Designing a minibinder against PqqD

The target is PqqD, the peptide chaperone of pyrroloquinoline quinone biosynthesis, from Actinomycetes: MDITDPTARPRLAPHVRMVFNAARGEHALLSPETVWVINATGAAIVELCDSQRTIAEIGAELRGRYDQVADGDVQRFVADLVTKHGMEVDHG

The starting design is an 84-residue minibinder: SKETVKKLREILEGKPIKAPKFKEENIIIYQVEGRPNEFYIEAESLEDLEIIKKYLSKFKGIEASIINDKHLSVIMNLDEVKLQ

Predicted starting complex, target first:
Amino acid sequence: MDITDPTARPRLAPHVRMVFNAARGEHALLSPETVWVINATGAAIVELCDSQRTIAEIGAELRGRYDQVADGDVQRFVADLVTKHGMEVDHG
Amino acid sequence: SKETVKKLREILEGKPIKAPKFKEENIIIYQVEGRPNEFYIEAESLEDLEIIKKYLSKFKGIEASIINDKHLSVIMNLDEVKLQ
């Protein structure tokens, strides 16, 4: 399965949670033993990762709301987290 | 970062000064990826986090802030940490 496939439907892996660190003003993903700091775009992507939206749909929604989301940003973010075991995708 | 995680663990175990009562074996240290001086500490309760935060405040070079009822955000500047 190609994890960059725009029809894949991403979700956070089990035991991964997003928290907001008010002391640093940033979002983070907590996984066993590791914290990944993510920027506002990453947090927006995570919020749309509901196992129902495809990568393409997430990208379209974000480009409709934010000027700075480039083609492929969602694919790259998801692929990076799948490699780190922070996300899973369903191909459907 | 191996060095900084080891140092933070030693401090939480009561070195060089006696730590207050919290169960250090129930403390989880998370390393922030790409930030070797930054950590999250997970404890079982907000009460434990307050105790840990107050204890860490005794050390120069450590900044700690409670960010939710289970987590403390920690910055430890290894060059400045004083062992007493």

The site centres on the target strands running from R17 to V37, with K84 contributing from a helix. The binder's first strand pairs with the target backbone at V35, and side chains from its sheet meet target N21, R24 and L30. All structures and binding effects here are computed, not measured. Each mutant is made from, and compared with, the best design so far, which I call the template. Mutated residues are always the binder's.

We begin with I67->M, on the third strand, where the isoleucine rests against target N21. The takeaway is that predicted binding improves, and this becomes the template. Methionine keeps the same contact, so the gain has no obvious source, though a flexible, unbranched chain may fit more comfortably.

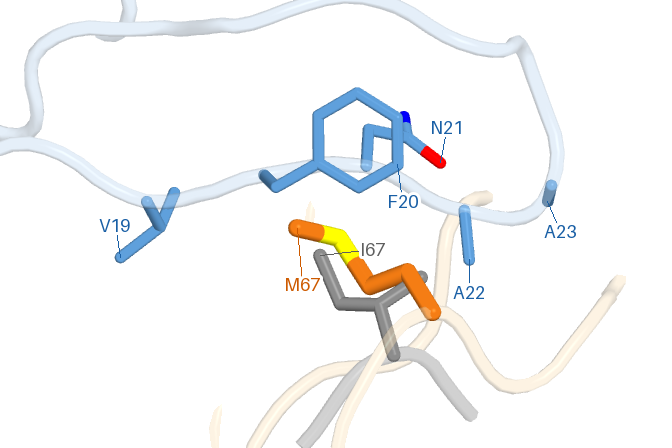
I67->M beside target V19 to A23, with the old side chain gray, the new one orange and the target blue. Dashes in these pictures mark polar contacts in a single prediction; some don't hold up in repeat predictions, and the text doesn't count them.

V32->Y changes a first-strand valine that lies against target V35. The computed verdict is a loss. Tyrosine adds hydrogen bonds to target N21 and E26 and reaches V37, but binder R35 loses its own contact with V37. The ring probably crowds a useful neighbour.

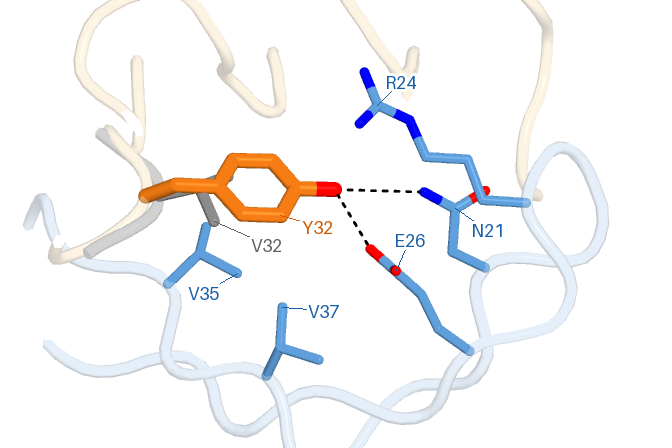
V32->Y with target N21, R24, E26, V35 and V37.

Next is Q31->F/E33->R/E38->R/I75->S. Binder Q31 and E33 pair with the target backbone, E33 also holds target W36, E38 forms a salt bridge with target R24, and I75 grazes that arginine. The model predicts severely impaired binding. No reliable pose emerges. Reversing charges near target R24 and K84 is a plausible cause, but the mutations cannot be separated.

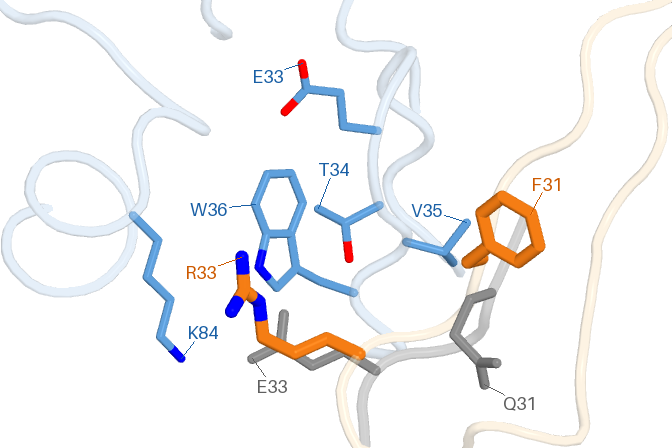
E33->R and Q31->F with target E33 to W36 and K84.

N68->F replaces a third-strand asparagine that only brushes target V19 and F20. Here predicted binding deteriorates sharply. The phenylalanine finds no stable partner, and contacts shift nearby: binder D69 meets target V19, and target R17 trades its hydrogen bond with binder Y30 for one with H71. This suggests a disturbed fit, without really explaining so large a loss.

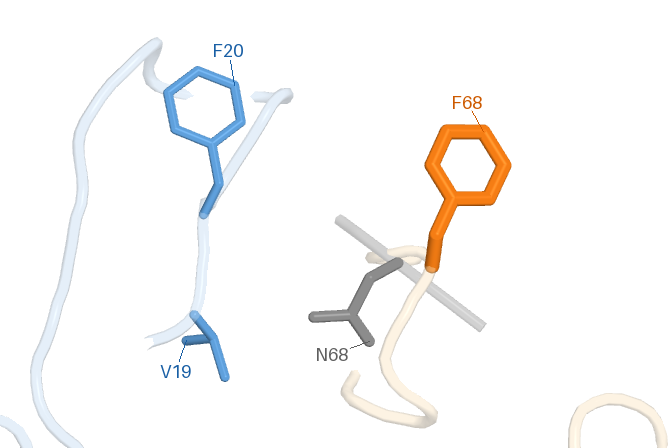
N68->F with target V19 and F20.

In E24->N/I28->R/Y30->F/Q31->R, the first two positions have no lasting target contact. Binder Y30 bonds to target R17 and covers the stretch from L30 to V35, while Q31 pairs through its backbone. The prediction is a gain, and all four mutations enter the template. F30 gives up the R17 bond and the T34 contact but picks up target P32. R31 keeps the pairing, and N24 and R28 stay unengaged. A less polar ring may suit this patch, though no mutation can be credited alone.

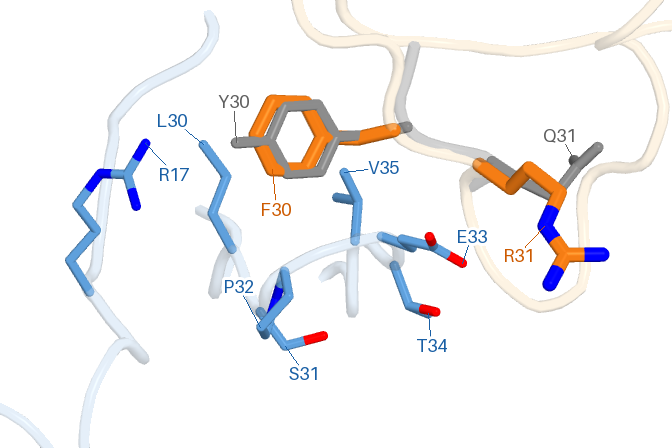
Y30->F and Q31->R with target R17 and L30 to V35.

R31->W/M67->Q alters the strand-pairing arginine and the methionine, which now both touches target N21 and makes a backbone hydrogen bond with A22. Modelled binding is greatly impaired. W31 keeps its pairing with target V35 but exchanges E33 for T34, Q67 lacks the A22 bond, and binder F30 and Y40 both shed contacts. The sheet seems to sit differently, and either mutation could be responsible.

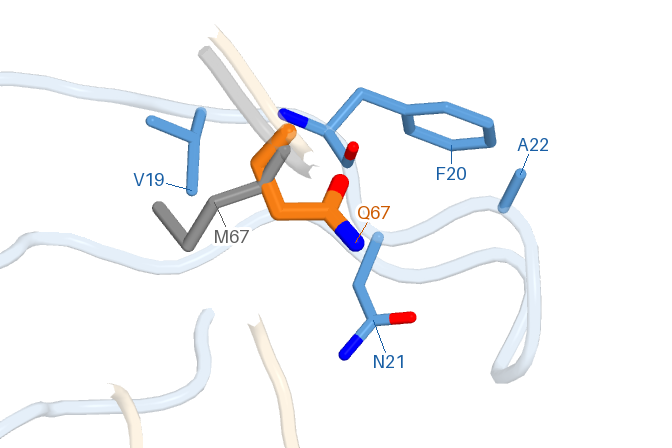
M67->Q with target V19 to A22, the old binder laid onto the new pose.

R35->W sits in a binder loop, where the arginine forms a salt bridge with target E26 and leans on V37, close to the like-charged R24. The upshot is a steep fall in predicted binding. Tryptophan makes no persistent contact, so the salt bridge and the packing are apparently lost for nothing.

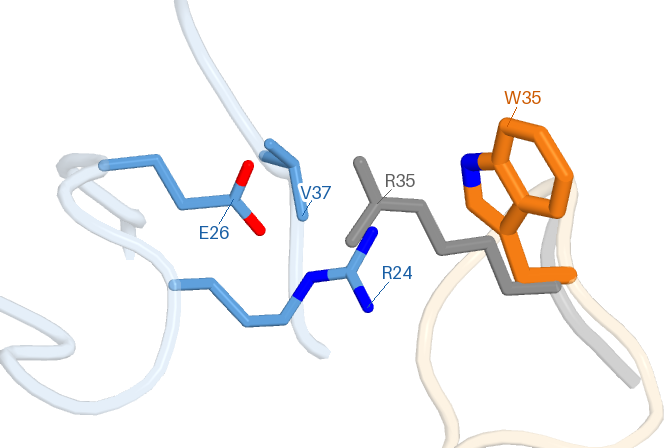
R35->W with target R24, E26 and V37.

R31->Q/I75->D restores the original glutamine in the paired strand and replaces the fourth-strand isoleucine that grazes target R24. The computed verdict is neutral, so the template stays. The pairing survives and D75 forms a salt bridge with R24. Burying an acid has a cost, and binder E38 now lies near target E26, either of which might offset the new bridge.

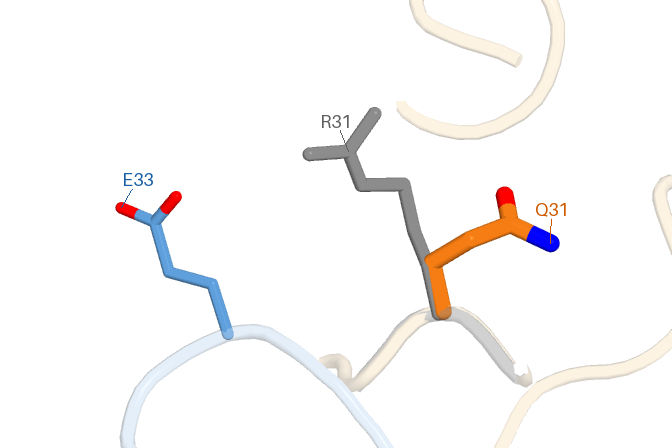
R31->Q with target E33.

F30->L/R31->H/E38->R/Y40->F involves the ring over target L30 to V35, the strand pairing, the salt bridge to target R24, and a tyrosine that bonds to target N21 while covering A28, L30 and V35. The model points to much weaker binding. H31 still pairs, but the leucine covers less surface and F40 loses N21. R38 gains a bridge to target E26 while pressing against the like-charged R24. Any of these could contribute.

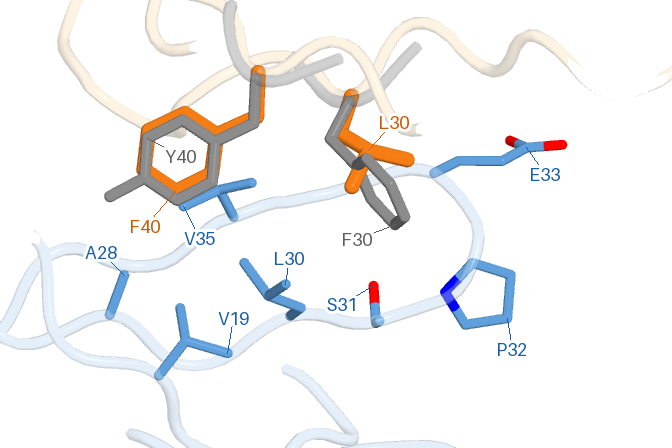
F30->L and Y40->F with target V19, A28, L30 to E33 and V35.

R35->N returns to the arginine that spans target E26 and V37. Predicted binding deteriorates. Asparagine, like tryptophan, holds on to nothing. Since both a small polar residue and a large aromatic one fall short, reach and positive charge probably matter here.

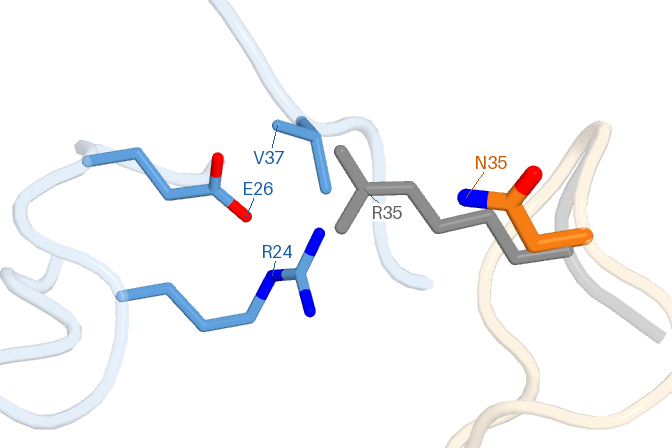
R35->N with target R24, E26 and V37.

Y40->D/E42->R/M67->L/H71->R runs across the sheet. Binder Y40 and M67 meet target N21, E42 forms a salt bridge with target R17, and H71 lies on target L30. The prediction is a heavy loss. The complex has no trustworthy pose, so I can only suspect the missing central ring and the positive charges introduced near R17.

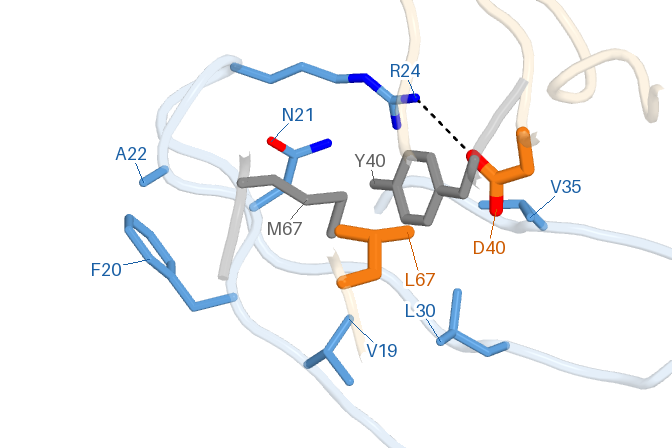
Y40->D and M67->L with target V19 to A22, R24, L30 and V35.

F30->Y/M67->I puts back the starting residues in place of the ring over target L30 to V35 and the methionine at target N21 and A22. The model predicts impaired binding. The tyrosine misses target L30, and the isoleucine lacks the A22 backbone bond. This agrees with the earlier preference for methionine, but does not isolate position 30.

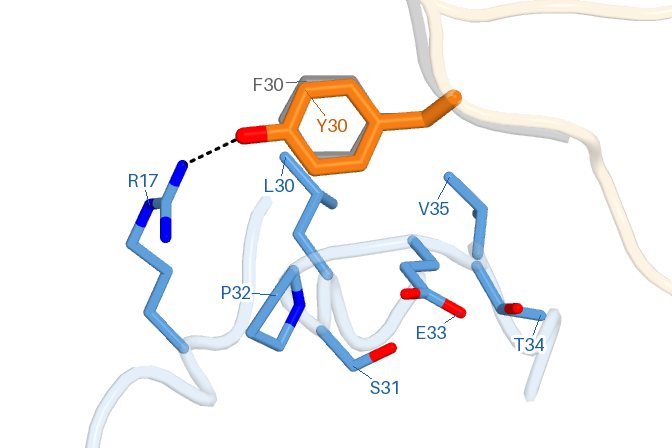
F30->Y with target R17 and L30 to V35.

In S1->M/V5->I/R31->Q/E42->I, the first two residues make no regular target contact, R31 pairs with the target strand, and E42 bridges to target R17. Predicted binding drops a long way. I42 only skims target R17 and L30, Q31 shifts a backbone bond from target E33 to T34, and binder M67 loses A22. Glutamine at 31 was tolerated earlier, so the lost salt bridge is the leading suspect, though unproven.

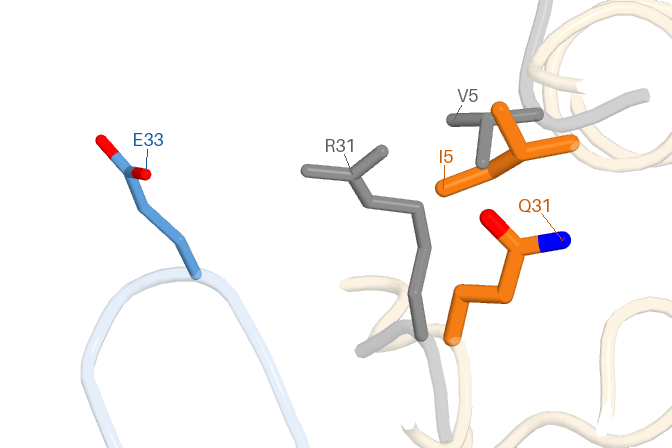
R31->Q and V5->I, with target E33 drawn.

Y40->R/S65->M changes the central tyrosine on target N21, A28, L30 and V35, and a serine at the fringe of target A23. The computed verdict is a large loss. No dependable pose is found. As with aspartate at 40, a charged residue probably suits this mostly nonpolar patch poorly, although neither was tested alone.

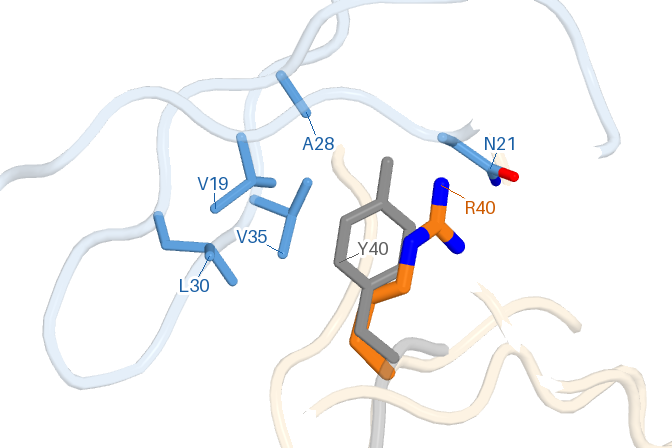
Y40->R with target V19, N21, A28, L30 and V35.

F30->H/R31->K/R35->P/N68->H affects the ring over target L30 to V35, the strand pairing, the bridge to target E26, and the light contact with target V19 and F20. Modelled binding is badly impaired. H30 bonds to the backbone of target S31 and P32, K31 still pairs, and H68 remains peripheral, but P35 engages nothing and binder M67 loses A22. Removing R35 hurt by itself, so it likely accounts for part of this.

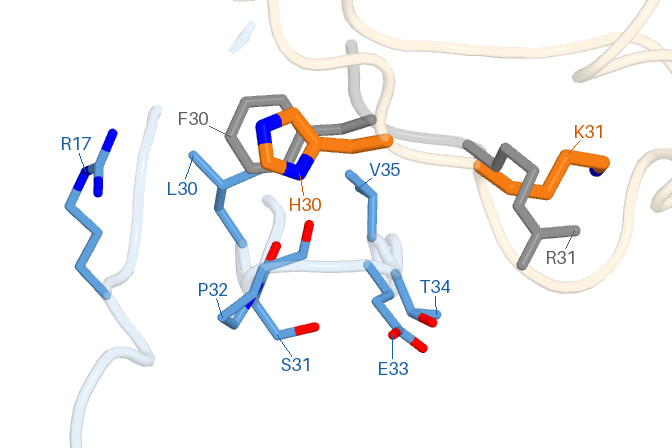
F30->H and R31->K with target R17 and L30 to V35.

P16->Y/S73->D combines a loop proline that has no steady partner with a fourth-strand serine hydrogen-bonded to target N21. The takeaway is improved predicted binding, and both mutations are kept. D73 preserves the N21 bond and adds a salt bridge to target R24, against which binder R35 and E38 now also pack. That is the likelier source of the gain, though Y16, still unengaged, could act through the fold.

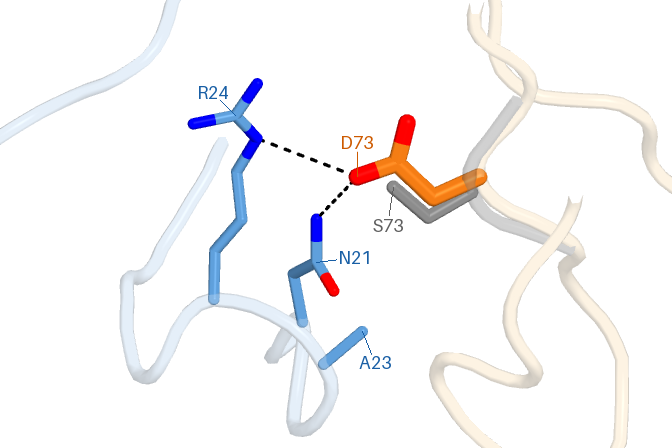
S73->D with target N21, A23 and R24.

This mutant is the best overall, with a confidently modelled interface and far better predicted binding than the start. It carries P16->Y/E24->N/I28->R/Y30->F/Q31->R/I67->M/S73->D, and its sequence is: SKETVKKLREILEGKYIKAPKFKNENIRIFRVEGRPNEFYIEAESLEDLEIIKKYLSKFKGIEASIMNDKHLDVIMNLDEVKLQ

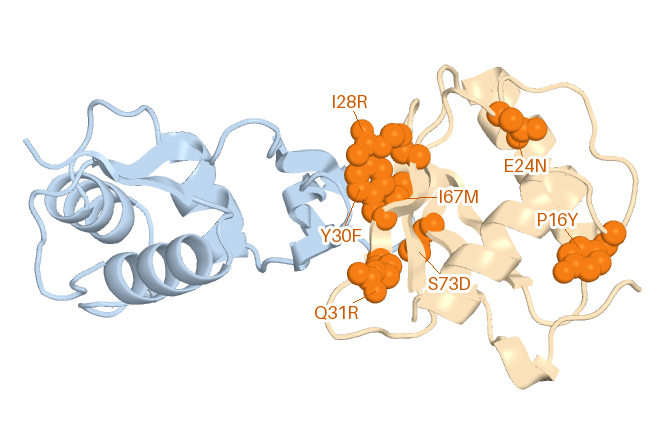
The final complex, target pale blue and binder pale orange, with side chains that differ from the start as orange spheres.

For this target, the predictions favor an intact strand pairing through binder positions 31 and 33, with a compact valine between them. Position 31 works through its backbone and accepts arginine or glutamine. They favor phenylalanine at 30 over the target's L30 to V35 stretch, tyrosine at 40 to cover nonpolar surface while bonding to target N21, and methionine at 67 beside N21 and A22. Around that core, the preferred charges complement the target: binder E42 for R17, E38 and D73 for R24, E33 for K84, and R35 for E26. The evidence is most direct at 32, 35, 67 and 68, which were mutated singly. The predictions argue against aromatic bulk at 32 or 68 and against replacing R35, and less directly against a charge at 40 or reversing the acids. An added contact is not enough, and seems most useful when the existing ones survive.